# Editing a minibinder against a Cyclobacteriaceae acyltransferase

The target was a phospholipid/glycerol acyltransferase from Cyclobacteriaceae.

Target sequence: MMQDLFNAVLRAYVKVALNVYFNRIRVHGAAHIPKKKAVLLVANHQNALIDPILLATHTRLNPYFLTRASVFRKSFVAKILNFIRMIPVYRVRDGLRNMEKNQESFEKSVEVLRKKGCMIIFGEGNHGTSRSLRPLKKGFVRIAFQALQEDPELDLVVLPVGINYTNHQASGSEVGIYFGEAIPAQPYLGKPLQLLRAVETALQPLVSQIPEEEHAEITQALIKRKVKLSDPKLFAKACLG

Starting binder: SSRFERVKEMARATFDSILDDLYRILYGDDDDDDDEENIKRLIRSLFTFMYLQFILFYLQFLENQ

All structures and effects described here are computational, so each outcome is a prediction rather than a measurement.

## Helix 1 and the loop after it

The first design changed L to I at position 26, near the end of the binder's helix 1, and was predicted to be neutral. Leucine had rested against the target's V71 and L81. Isoleucine kept V71, lost L81 and made a backbone hydrogen bond to target R68. Nearby contacts shifted too, for no net gain, and the starting binder remained the running best.

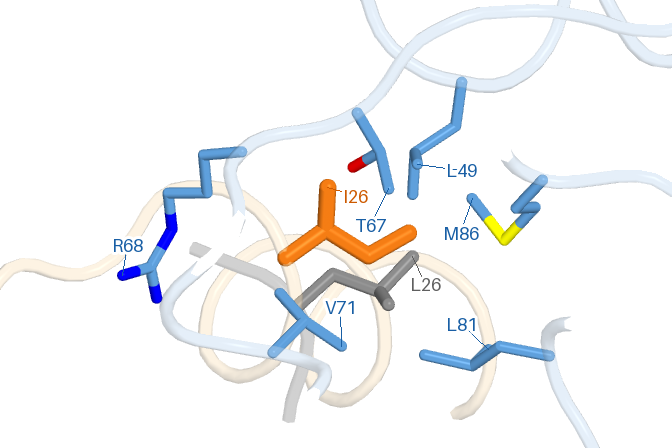
L to I at position 26, with the old side chain in gray, the new one in orange and target residues, including R68, V71 and L81, in blue. Throughout, dashed lines are the polar contacts of just the one model drawn; the description keeps to bonds found in a majority of the models.

Changing D to P at position 30, in the binder's loop, also left predicted affinity about the same. A salt bridge to target R73 gave way to a backbone hydrogen bond with that residue and packing against target S70. Binder D35 and I39 lost their contacts with the target, which may have offset any benefit.

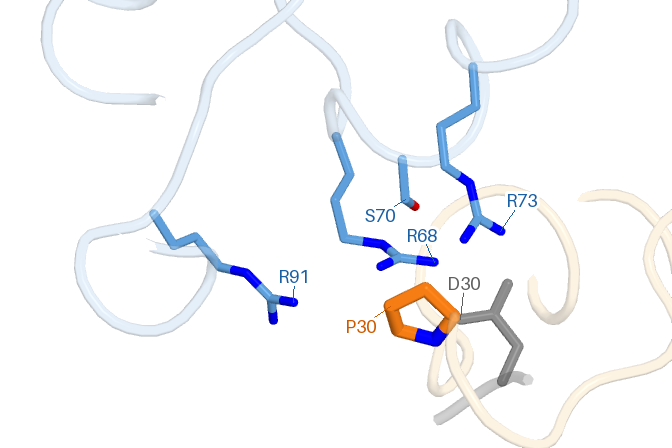
D to P at position 30, with the old binder overlaid on the new pose, near target R68, S70 and R73.

D to H at position 16, in helix 1, was predicted to be neutral. Histidine packed against target Y21 and hydrogen bonded to it, as aspartate had, suggesting that this contact did not need a negative charge.

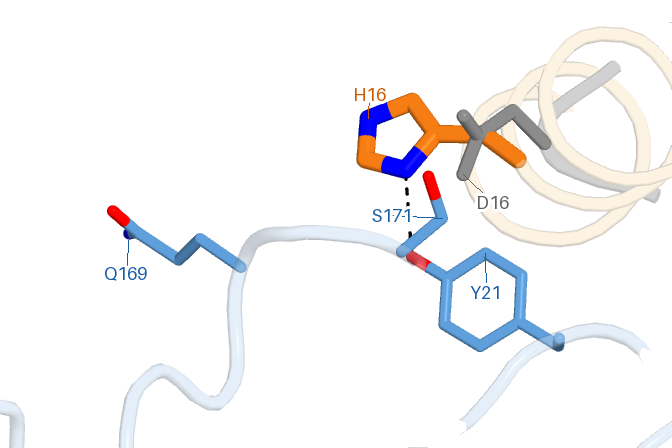
D to H at position 16, beside target Y21, Q169 and S171.

## Helix 2 and the loop leading into it

The next design changed Q to L at position 53, in helix 2, and was predicted to bind more tightly. Glutamine had only grazed the target's Y13, V16 and A17, whereas leucine packed against V20 on the same target helix. That face is largely nonpolar, so a hydrocarbon side chain probably suited it better than an amide. This design became the running best.

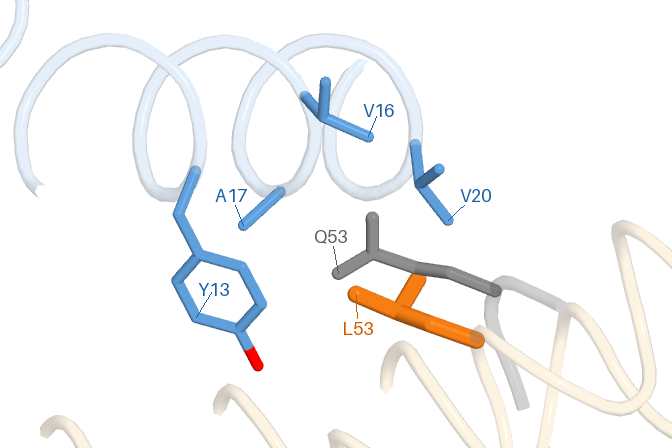
Q to L at position 53, facing target Y13, V16, A17 and V20.

With L53 in place, D to E at position 29 made no appreciable difference to predicted affinity. Neither acidic side chain held a steady contact with the target from this loop position, and aspartate stayed.

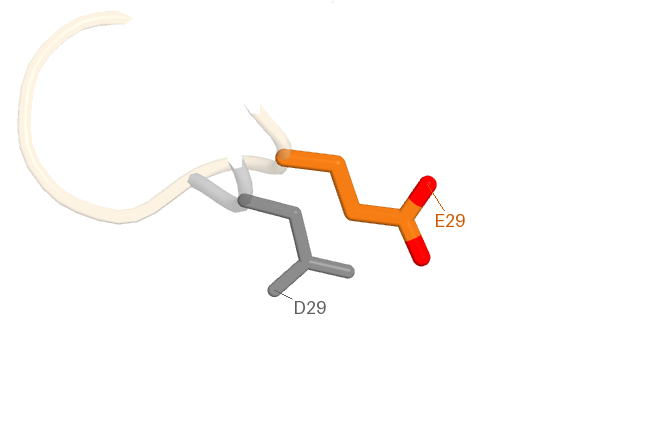
D to E at position 29, with the old binder overlaid on the new pose and no target residue near enough to draw.

Predicted affinity decreased sharply with F to I at position 49, in helix 2. The phenylalanine had lain against target A17, while isoleucine contacted target Y13 instead. Alanine leaves room on a helix surface for a broad ring, and the shorter, branched isoleucine probably covered that spot poorly. New contacts elsewhere, including binder L53 against target A17, did not compensate.

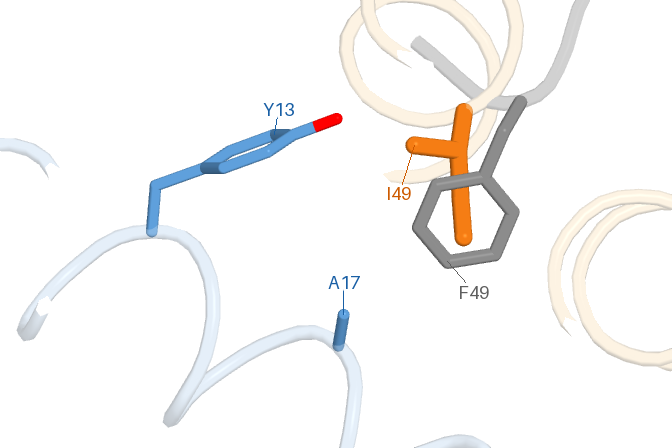
F to I at position 49, with target Y13 and A17.

One residue along, M to H at position 50 was predicted to be beneficial. Methionine had simply packed against target Y13, and histidine formed a hydrogen bond with it. Tyrosine offers a polar hydroxyl on this otherwise greasy helix, which may explain the preference. Although binder L22 lost its contact with target L49, H50 joined L53 in the running best.

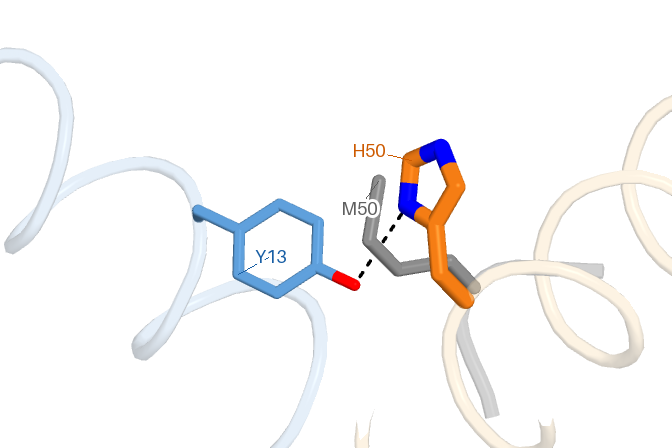
M to H at position 50, next to target Y13.

## Both helices against the target's Y13 to Y21 stretch

One design combined F to Y at position 15, in helix 1, with F to V at position 57, in helix 2, and was predicted to bind far more weakly. Binder F15 had packed against target A17, L18 and Y21, and binder F57 against target V16. The edited binder could not be placed reliably on the target, so there were no new contacts to interpret, and this design alone could not assign the loss to either edit.

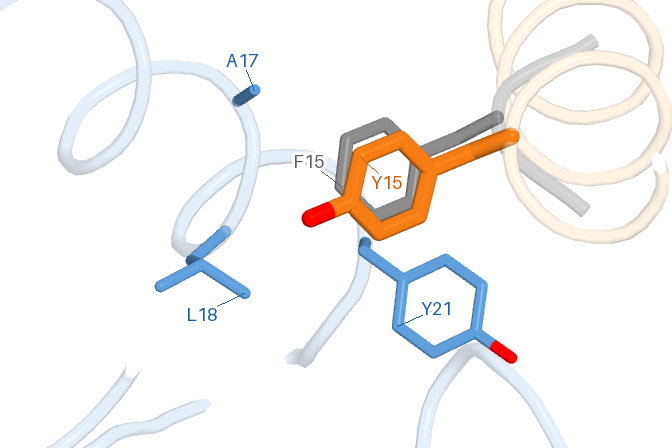
F to Y at position 15, with target A17, L18 and Y21.

F to M at position 15 left predicted affinity essentially unchanged. Methionine kept the contacts with target A17 and Y21 but lost L18, while binder L19 gained a contact with target Y21. A flexible nonpolar side chain could apparently stand in for the ring, but the running best kept F15.

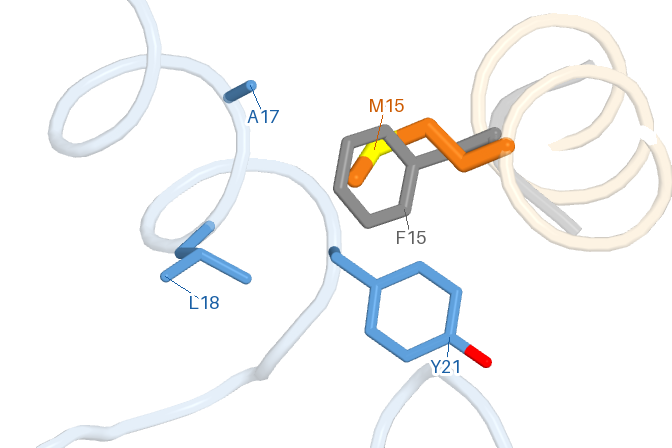
F to M at position 15, against target A17, L18 and Y21.

L to A at position 53 was predicted to be strongly deleterious. In the running best, leucine touched both Y13 and V20 of the target, and alanine made no lasting contact. Being nonpolar was evidently not enough, since a methyl group was probably too short to reach.

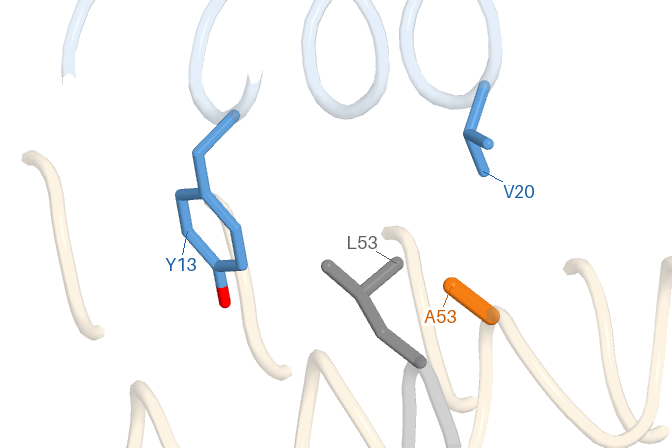
L to A at position 53, opposite target Y13 and V20.

Predicted affinity also decreased with L to Q at position 53, which restored the starting residue. This time glutamine hydrogen bonded to target Y13 and touched A17, but lacked leucine's contact with target V20. Together, the variants suggested that this position needed both reach and nonpolar character, and that a hydrogen bond was no substitute.

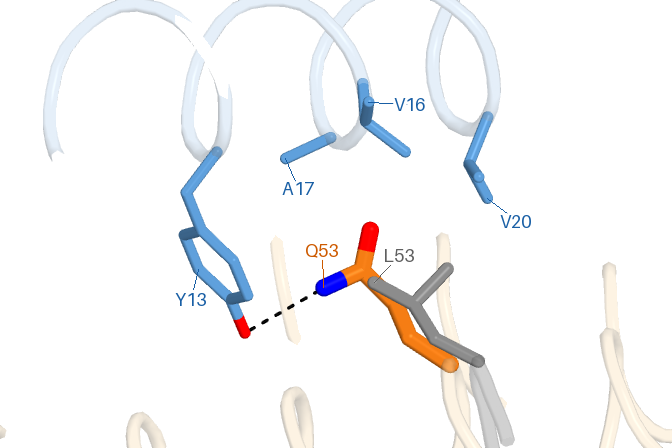
L to Q at position 53, with target Y13, V16, A17 and V20.

## The loop region and the contacts around target V20 and Y21

D to S at position 35, early in helix 2, was predicted to be neutral. In the running best, aspartate only brushed target R73, and serine found no steady partner, so there was probably little to lose by removing the charge.

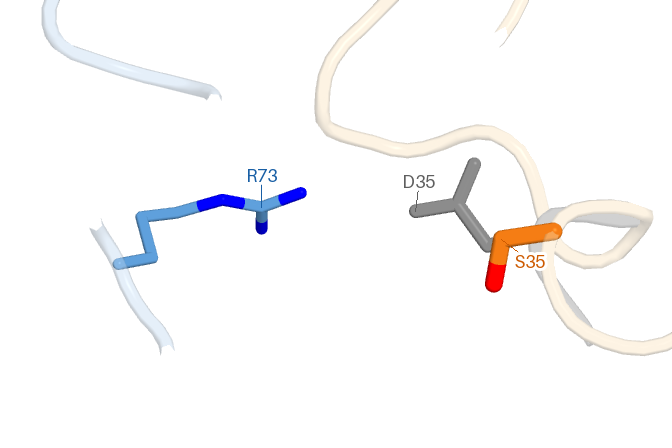
D to S at position 35, near target R73.

The design with R to M at position 12, in helix 1, was predicted to bind much more weakly. Arginine had hydrogen bonded to the backbone of target V20 and Y21 and to N23, while packing against the target's Y21 and S171. Methionine kept only the S171 contact. Backbone carbonyls at the end of a helix are good partners for a positively charged donor, and methionine's inability to serve them probably explained the loss.

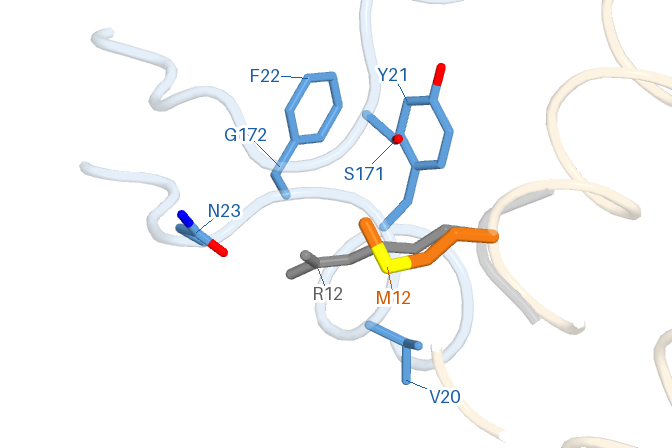
R to M at position 12, among target V20, Y21, N23 and S171.

Made on its own, F to Y at position 15 caused a large decrease in predicted affinity. Tyrosine touched the same target residues, A17, L18 and Y21, so the contacts did not explain the result. Since methionine had been tolerated, one plausible reason was the cost of burying a hydroxyl in a nonpolar site. This edit could have accounted for the earlier paired loss, leaving the effect of valine at position 57 unknown.

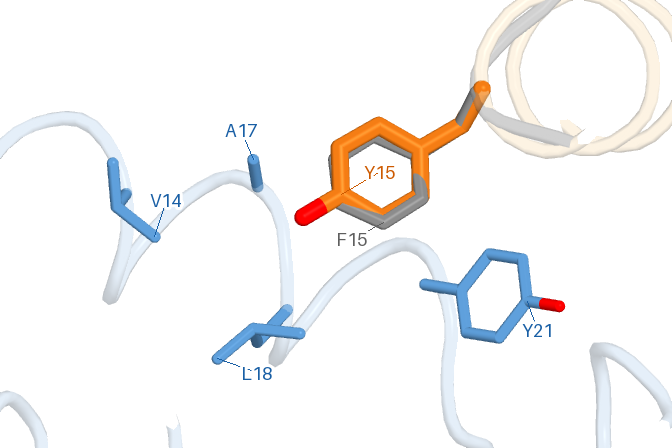
F to Y at position 15, with target V14, A17, L18 and Y21.

Another design paired D to P at position 30 with D to F at position 35, and predicted affinity increased. Proline gave up aspartate's salt bridge and backbone hydrogen bond to target R73 and packed against the target's S70, V71, R73 and K74. Phenylalanine reached target V71 and K74 from a position that had hardly been engaged. Around them, binder D29 took up a salt bridge with target R73, the backbone of binder G28 hydrogen bonded to target S70, and binder L26 traded target V71 for M86.

The two rings may have supplied a nonpolar surface for the valine and the long arginine and lysine stems on the target. Proline alone had been neutral in an earlier background and phenylalanine was never tried alone, so the credit belonged to the pair. Both edits entered the running best.

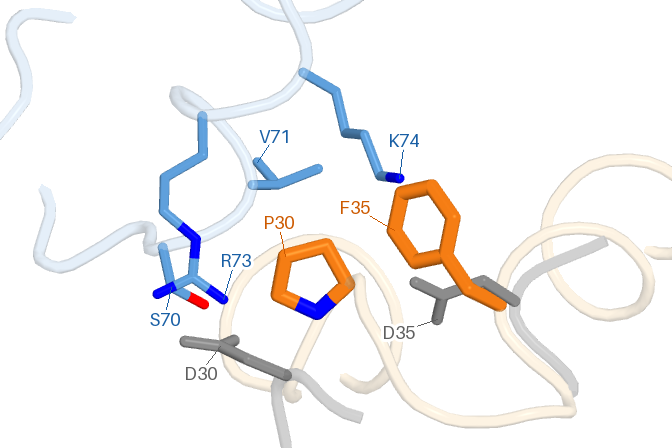
D to P at position 30 and D to F at position 35, with target S70, V71, R73 and K74.

L to Y at position 56, in helix 2, was predicted to be neutral. Leucine had scarcely reached target V20, whereas tyrosine packed against it, as did binder F57. Binder P30 meanwhile lost target V71. Extra coverage of V20 may have added little because binder L53 already lay against it, and the edit was not kept.

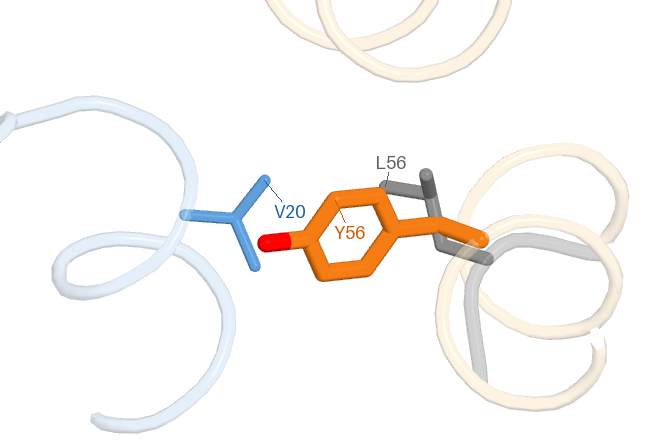
L to Y at position 56, beside target V20.

R to Y at position 12 was predicted to be deleterious. Tyrosine preserved the packing against target Y21 and S171 but made none of arginine's hydrogen bonds, and binder F15 lost contact with target A17 and L18. As with methionine, packing alone seemed unable to replace the polar network.

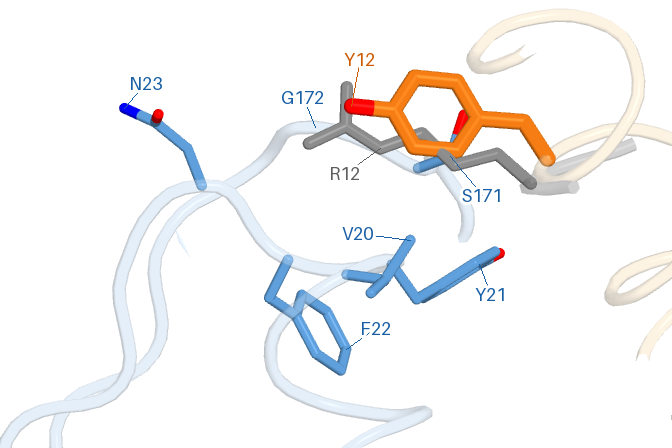
R to Y at position 12, among target V20, Y21, N23 and S171.

## The whole interface

The best design overall carried Q to L at position 53, M to H at position 50, D to P at position 30 and D to F at position 35. It was predicted to bind far more tightly than the starting binder, with a confidently modelled interface.

Final binder: SSRFERVKEMARATFDSILDDLYRILYGDPDDDDFEENIKRLIRSLFTFHYLLFILFYLQFLENQ

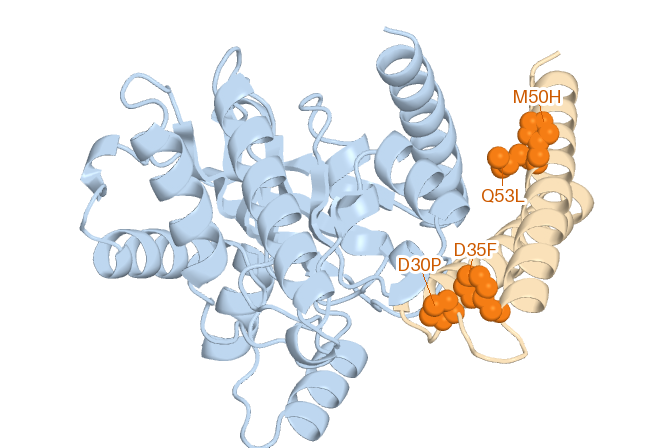
The whole final complex, with the target in pale blue, the binder in pale orange and the side chains that differ from the start as orange spheres.

The predictions favored a binder that covers the target helix from Y13 to Y21 with sizeable nonpolar side chains: phenylalanine or methionine at position 15, phenylalanine at 49 and leucine at 53. They favored polar groups at particular points along it, with arginine at 12 bonding to the end of that helix and histidine at 50 bonding to target Y13. Against the target's S70 to K74 stretch, they preferred proline at 30 together with phenylalanine at 35, while binder D29 and D31 paired with target R73.

By the same predictions, the things to avoid were tyrosine at 15, isoleucine at 49, a very short or polar side chain at 53, and a residue at 12 that gives up arginine's hydrogen bonds. The substitutions tried at binder positions 16, 26, 29 and 56 were tolerated but brought no predicted gain.